Reshaping a nanobody against a CRISPR-associated protein from Ignavibacteria

The site on this CRISPR-associated protein from Ignavibacteria posed a problem of mixed chemistry. Its helices, strands and loops placed nonpolar side chains beside charged ones and exposed backbone groups, so a binder had to cover greasy surface while compensating any polar groups it took out of water.

Target sequence: MQKFLINYTNHPSNKWSVEQTEDALQQWTGIIDFAFPVIEPEWNREELETTFNNFLEEVKEMMACEGRELESADFLVMGDFRYTYYTVNRLKEMGLLVFSHAGRRNVVETDNKTISQFKFIRFVEYF

Starting nanobody (VHH) sequence: QVQLQESGGGLVQAGGSLRLSCAASGNSSYFILMGWYRQAPGKEREFVAAINVDGIEYYADSVKGRFTISRDNAKNTVYLQMNSLKPEDTAVYYCASVGGSYWGQGTQVTVSS

Backbone model:
């Protein structure tokens, strides 16, 4: 089955490390970026639901224009904890595969500077 | 719509070289990430190499150091230079528009020992 990855994060795919992109290309034949929204502190369930429904409709429209079914998409979701939790649950209820990524963050301090480096390790399915 | 046309396949002895080309036409929004996949008989299609519009190259571990991908954005053409070919490189090679999941018809590469 040919599958797309819908990148619903604040990290557009053209900014991913070579390692992350190479790993993704072994699993998915397409990577499509959707910007992760800004979630306001005062939002509650209704605002999150509306935001998700709008996102899902945009994805469905894009897939339909390409002659593809929603089921041929897997999702990478990372961002605000409340909205990520809501979004992952909604997508999993629809039987779709949803991923995060795992990596190591190395912190190095030099000359009163703190340098934080992220190293991608793998994509991890939310279960 | 997008059309992808591969060329450059053929028969070559182990240790030899081939250069594949992929000409793309249609809506250029689908040409941001272009690449090659290959499929040997009885096996699943596997990633080989890809290149984005900014010239960043991506490779499968099995071809690193032997294959080089490049592109000519003015011609919407992607190339795969395959050196030090091995019998296990024998496959049909497919050009792909990764963002749109469009595929060419494939070109046969056969590496004899």
């Amino acid at each position: 089955m040919q599958k797309f990855l819908i990148n619903y994060t604040n990290h557009p795919s053209n900014k991913w490390s070579v390692e992350q992109t190479e790993d993704a290309l072994q699993q998915w034949t397409g990577i499509i970026d959707f910007a992760f929204p800004v979630i306001e502190p005062e939002w509650n369930r209704e605002e999150l639901e509306t935001t998700f429904n709008n996102f899902l409709e945009e994805v469905k429209e894009m897939m339909a224009c390409e002659g593809r079914e929603l089921e041929s998409a897997d999702f990478l979701v990372m961002g605000d904890f409340r909205y990520t939790y809501y979004t992952v649950n909604r997508l999993k209820e629809m039987g779709l595969l949803v991923f995060s990524h795992a990596g190591r963050r190395n912190v190095v301090e030099t000359d009163n500077k703190t340098i934080s480096q992220f190293k991608f390790i793998r994509f991890v399915e939310y279960f | 719509q997008v059309q992808l046309q591969e060329s450059g396949g053929g028969l070559v002895q182990a240790g030899g070289s081939l250069r594949l080309s992929c000409a793309a036409s249609g809506n250029s929004s689908y040409f941001i990430l272009m690449g090659w996949y290959r499929q040997a008989p009885g096996k699943e299609r596997e990633f080989v190499a890809a290149i984005n519009v900014d010239g960043i190259e991506y490779y499968a571990d099995s071809v690193k150091g032997r294959f080089t991908i490049s592109r000519d954005n003015a011609k919407n053409t992607v190339y795969l230079q395959m050196n030090s070919l091995k019998p296990e490189d024998t496959a049909v090679y497919y050009c792909a528009s990764v963002g749109g999941s469009y595929w060419g018809q494939g070109t046969q590469v056969t590496v004899s020992s």

Residues were numbered sequentially along each chain, not by an antibody scheme. None of these nanobodies was made or assayed; all structures and binding effects were computed.

The first candidate made two swaps in the nanobody, Y30→L/V98→P. Y30 in CDR1 had hydrogen-bonded to target E66, and V98 in CDR3 had rested against target L25. In the prediction, the pair appeared highly detrimental to binding, and no reliable binding mode emerged. Proline may have distorted CDR3, or the tyrosine's hydrogen bond may have been missed, but the effects could not be separated. The starting design remained the current lead.

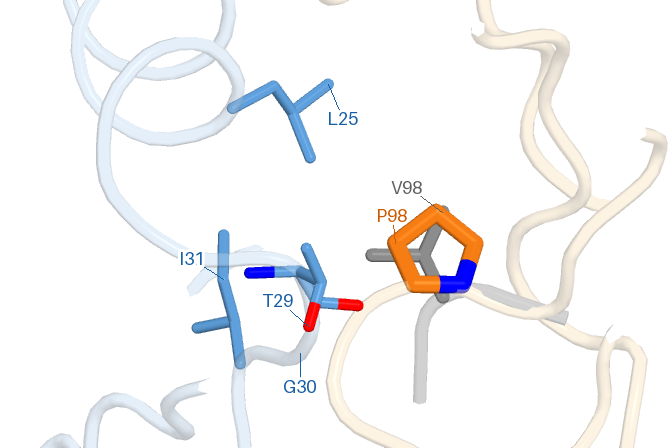
V98→P overlaid on the earlier pose near target L25, T29, G30 and I31, with the old side chain gray, the new one orange and target residues blue. Dashes in these pictures mark polar contacts in a single prediction; the text follows the consensus of the predictions, so the two can differ.

Y30→W/Y58→D replaced the same partner of target E66, along with a CDR2 tyrosine that lay across the target's helical residues V18, T21, E22 and L25. This variant's binding was predicted to be far weaker than the current lead's. It could not be placed with confidence. Aspartate plausibly gave up broad contact while bringing negative charge near target E22, though the tryptophan may have contributed too.

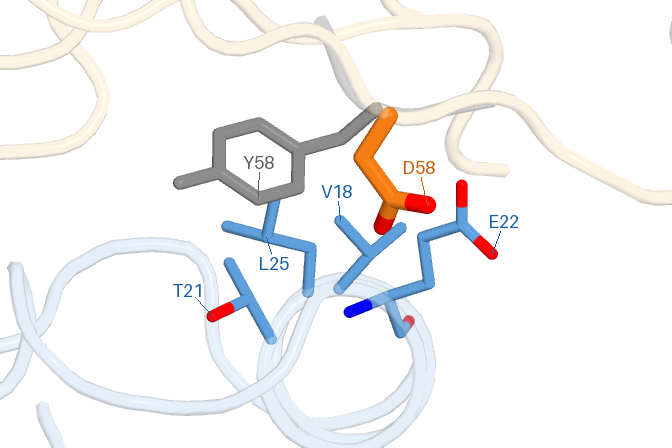
Y58→D overlaid on the earlier pose beside target V18, T21, E22 and L25.

L33→F altered a CDR1 leucine that leaned on target L25. In silico, affinity declined steeply relative to the current lead. The model settled on no dependable arrangement, suggesting that a rigid ring, although also nonpolar, did not fit where leucine had.

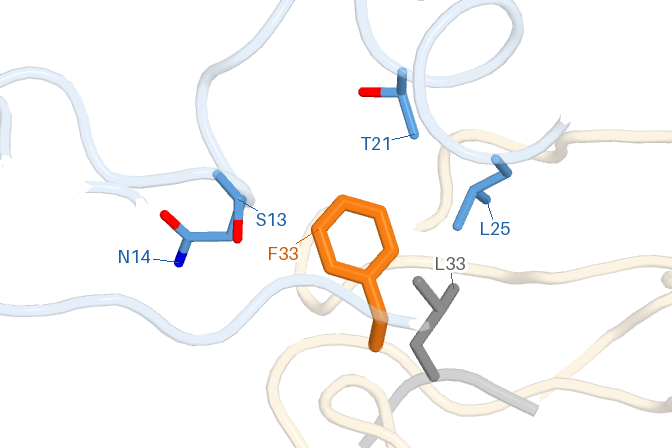
L33→F with target S13, N14, T21 and L25.

Binding was next evaluated for Y59→N, at a CDR2 position whose backbone hydrogen-bonded to target E22. The swap neither helped nor hurt predicted binding and was not kept. Asparagine made the same bond, presumably because a main-chain interaction asks little of the side chain.

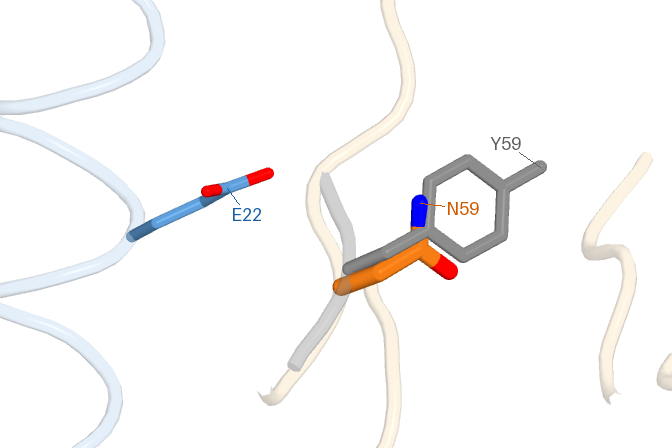
Y59→N beside target E22.

G99→N added a side chain to a CDR3 glycine that only grazed target F4 and I32. It appeared beneficial to modelled binding and became the current lead. Asparagine itself merely brushed target I31 and I32, but the neighbouring binder V98 now packed against target I31 and formed a backbone-to-backbone hydrogen bond with it. Binder L33 and W103 lost their packing against target L25 and Q2, respectively. Replacing a flexible glycine probably favored a loop shape that could pair with the target strand.

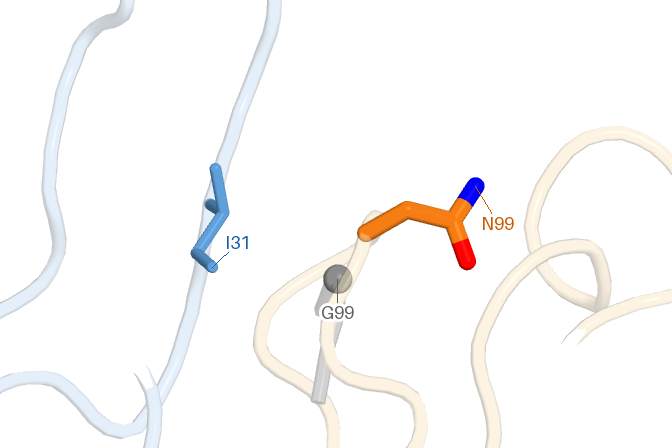
G99→N beside target I31.

Y30→F removed the hydroxyl from a tyrosine that, in the current lead, no longer held any steady contact with the target. The variant's computed binding was on par with the lead's, and tyrosine stayed. Phenylalanine found no lasting partner either, so the hydroxyl seemed dispensable in this setting.

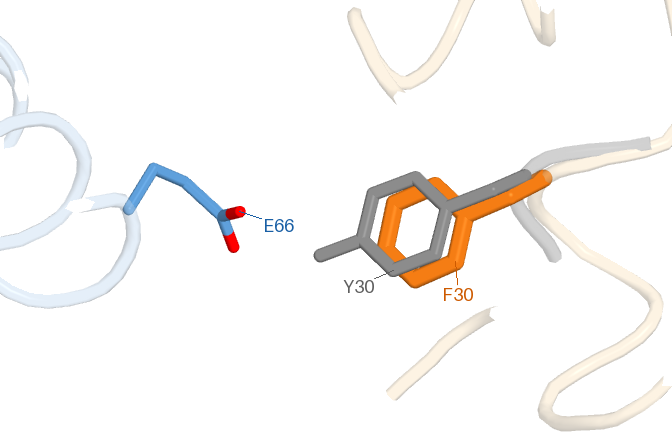
Y30→F with target E66.

L33→G deleted a side chain that by now only skimmed target T21 and L25. In silico, affinity fell far below that of the current lead, and no credible complex formed. Such light contacts did not explain so large a loss. Since phenylalanine had also fared badly, leucine may have been the size needed to support the nanobody's own binding surface.

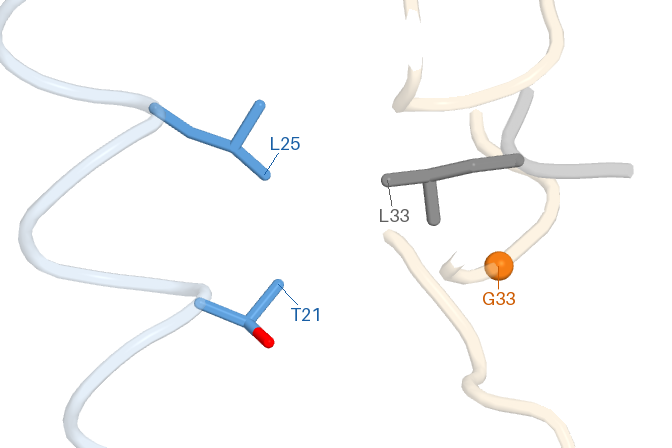
L33→G with target T21 and L25.

Binding was then evaluated for S101→L, at a CDR3 serine that hydrogen-bonded to target R68 through both backbone and side chain. The swap helped predicted binding and joined G99→N in the current lead. Leucine gave up those bonds and settled against the target's strand residues F4, G30 and I32. Burying this nonpolar patch was probably worth more than polar bonds to a loop arginine, for which water could compete.

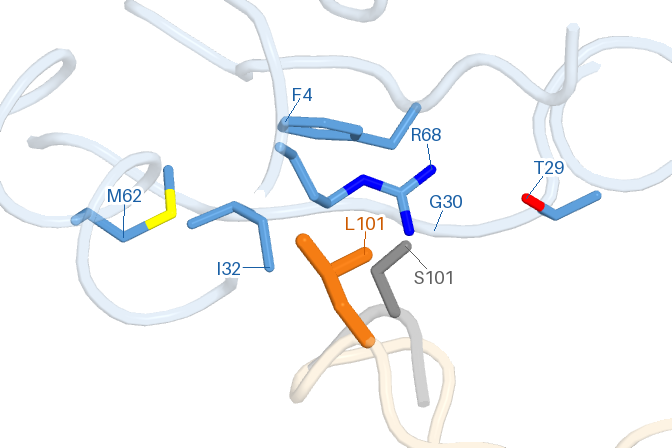
S101→L among target F4, T29, G30, I32, M62 and R68.

G100→D put a carboxylate on a CDR3 glycine that lay just within reach of target I32 and E66. It appeared detrimental to computed binding and was dropped. Aspartate only grazed target E66, and binder V98 lost its packing against target I31. Repulsion between the acids was possible, as was a shift in the loop once glycine was gone.

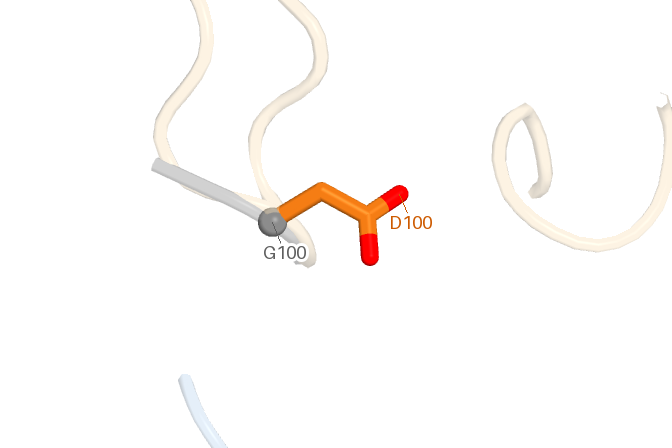
G100→D, with no target residue near enough to be drawn.

G100→F gave the same lightly contacting glycine an uncharged ring. This variant's modelled binding was weaker than the current lead's. Phenylalanine scarcely reached target I32, while binder V98 lost packing against target L25 and I31, and binder Y58 against target L25. That two such different side chains both disturbed V98 suggested that the loop needed glycine's small size or backbone freedom.

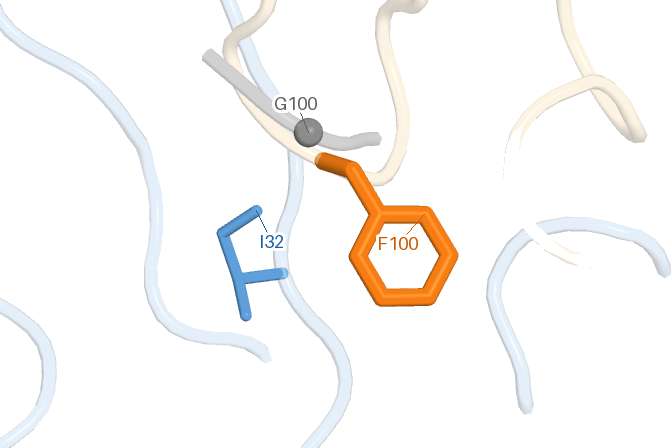
G100→F beside target I32.

N99→L exchanged the asparagine that brushed target I31 and I32 for a nonpolar residue of similar size. In silico, affinity declined sharply relative to the current lead. Leucine did pack against target I31, but binder V98 ceased to. Position 99 seemed to serve better by supporting its neighbour than by competing for the same surface.

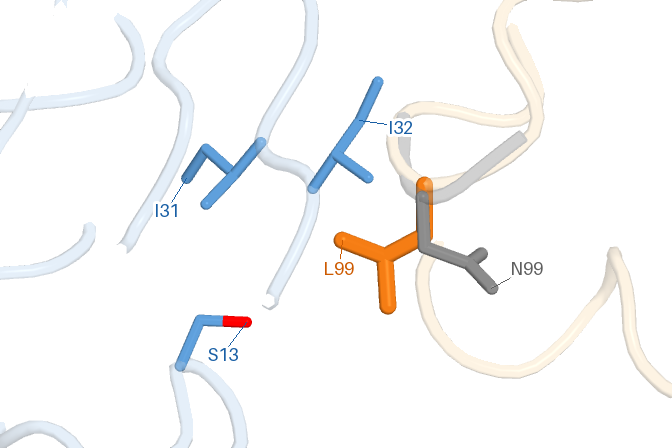
N99→L with target S13, I31 and I32.

Binding was evaluated for L33→W, which enlarged a leucine that had only slight contact with target L25. The swap badly hurt predicted binding. Tryptophan reached target S13, T21 and L25, and binder E44 gained a hydrogen bond to the backbone of target M1. However, binder Y58 and V98 both lost packing against target L25, and V98 against target I31 as well. The bulky ring probably won its contacts by displacing more useful ones.

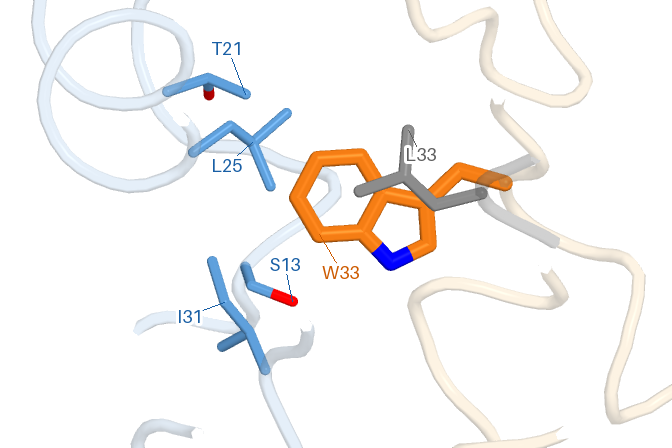
L33→W among target S13, T21, L25 and I31.

L33→V/Y58→A shortened both the leucine skimming target L25 and the tyrosine covering target V18, T21, E22 and L25. The pair appeared strongly detrimental to modelled binding. Alanine retained only target T21 and E22. Binder V33 and I32 packed against target N14, binder N52 hydrogen-bonded to that residue's backbone, and binder D54 formed a salt bridge with target K15. Meanwhile binder F47 lost target Q26 and binder V98 lost target L25. The nanobody seemed to have shifted toward contacts that did not repay the losses, though neither swap could be blamed alone.

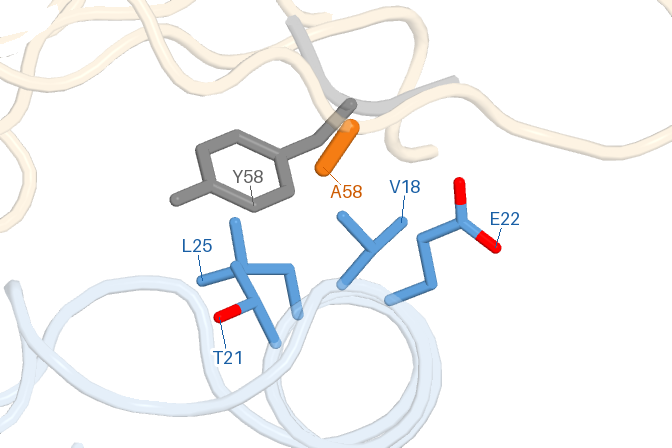
Y58→A with target V18, T21, E22 and L25.

Y58→R changed only the tyrosine lying over target V18, T21, E22 and L25. The variant's predicted binding was much weaker than the current lead's, and its placement was uncertain. Although arginine might have paired with target E22, a flexible charged chain was probably a poor substitute for an aromatic face against this helix.

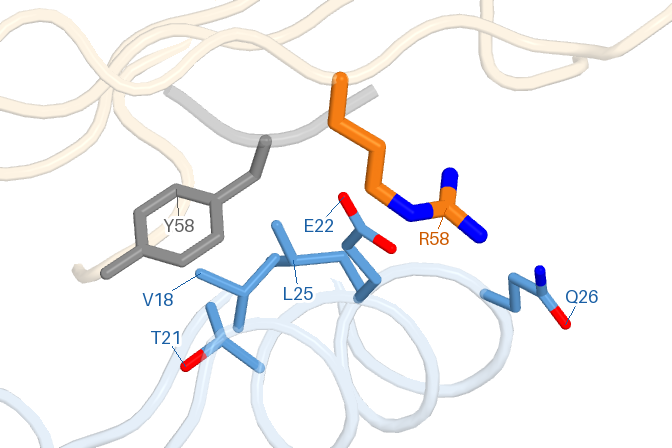
Y58→R with target V18, T21, E22, L25 and Q26.

I32→E/V98→I combined swaps in CDR1 and CDR3. Binder I32 had no steady target contact, whereas V98 packed against target L25, G30 and I31 and shared a backbone hydrogen bond with I31. In silico, affinity improved over the current lead, and both swaps were carried forward. Glutamate hydrogen-bonded to target N14. Isoleucine kept the backbone bond and the packing against target L25 and G30, but not against I31, and binder Y58 lost target L25. The gain could have come from the new polar bond, a better nonpolar fit, or both.

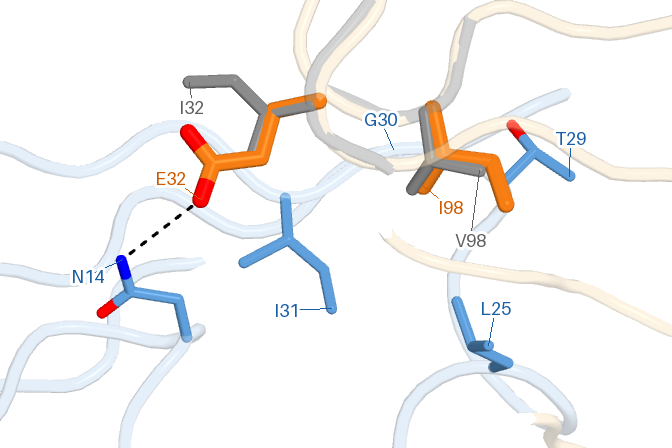
I32→E/V98→I with target N14, L25, T29, G30 and I31.

Binding was evaluated for A50→L, at a small CDR2 residue in glancing contact with target L25. The swap severely hurt computed binding and left no trustworthy docking geometry. There was probably too little room for leucine, since binder F47 and I98 already pressed on target L25.

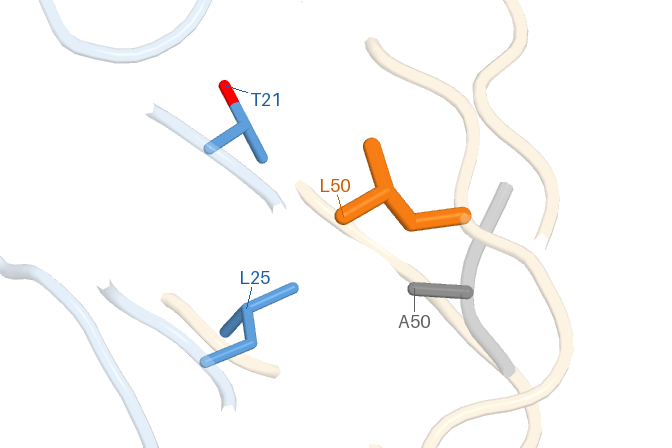
A50→L with target T21 and L25.

Y59→H returned to the tyrosine whose backbone bonded to target E22. It appeared inconsequential for predicted binding and was not adopted. The bond survived with histidine as it had with asparagine, supporting the inference that the main chain did the work here.

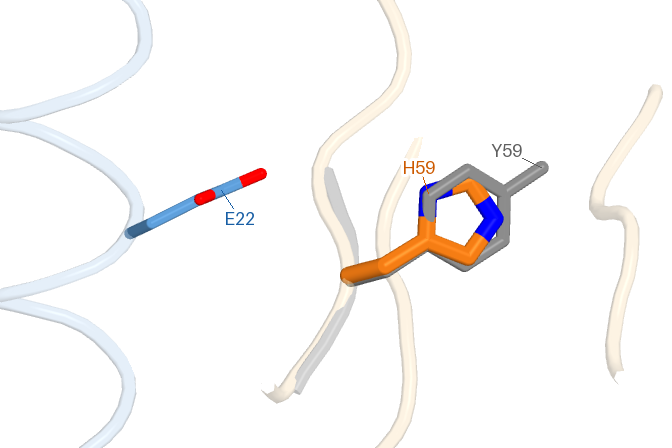
Y59→H beside target E22.

Y58→F took the hydroxyl off the ring resting on target V18, T21 and E22. This variant's modelled binding was on par with that of the current lead, which was retained. Phenylalanine covered the same residues. Set beside the arginine result, this suggested that the aromatic ring mattered and the hydroxyl added little.

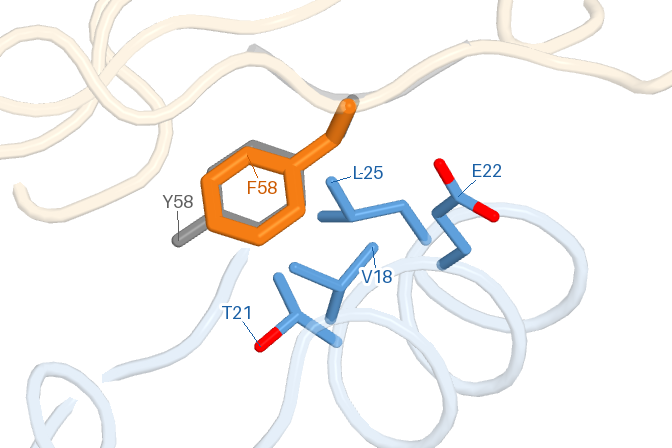
Y58→F with target V18, T21, E22 and L25.

The best design overall carried I32→E/V98→I/G99→N/S101→L. It was predicted to bind far better than the starting nanobody, and its interface was modelled with confidence.

Final sequence: QVQLQESGGGLVQAGGSLRLSCAASGNSSYFELMGWYRQAPGKEREFVAAINVDGIEYYADSVKGRFTISRDNAKNTVYLQMNSLKPEDTAVYYCASINGLYWGQGTQVTVSS

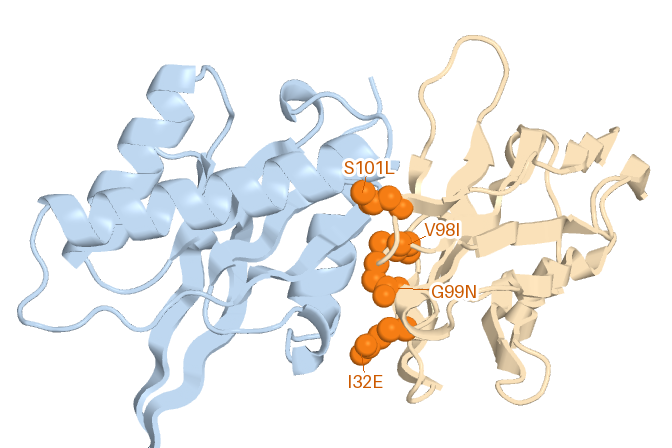
The whole final complex, with the target pale blue, the binder pale orange and side chains that differ from the start shown as orange spheres.

Against the target's strands, the predictions favored a CDR3 that combined backbone pairing with nonpolar packing. Binder I98 bonded to the backbone of target I31 while touching target L25 and G30, and leucine at binder position 101 covered target F4, G30 and I32. Between them, asparagine at 99 and glycine at 100 were preferred, probably for the loop shape they allowed.

Against the helical surface, the predictions favored an aromatic ring, tyrosine or phenylalanine, at binder position 58. Target E22 was held by a salt bridge from binder K64 and by the backbone of binder position 59, which tolerated both replacements tried. Binder E32 offered target N14 a hydrogen bond, though its benefit was seen only together with I98. The unchanged framework completed the interface: Y37 bonded to the backbone of target L25 and W28, Y37 and W103 met target T29, F47 covered target L25 and Q26, and R45 lay against target Q2.

The predictions argued against resizing binder L33, enlarging A50 to leucine, removing the ring at 58, placing leucine at 99 or adding a side chain at 100. Proline at 98 was also suspect, although never tried alone. Extra contacts did not by themselves improve predicted binding, and several unfavorable candidates gained them while loosening the packing around binder position 98.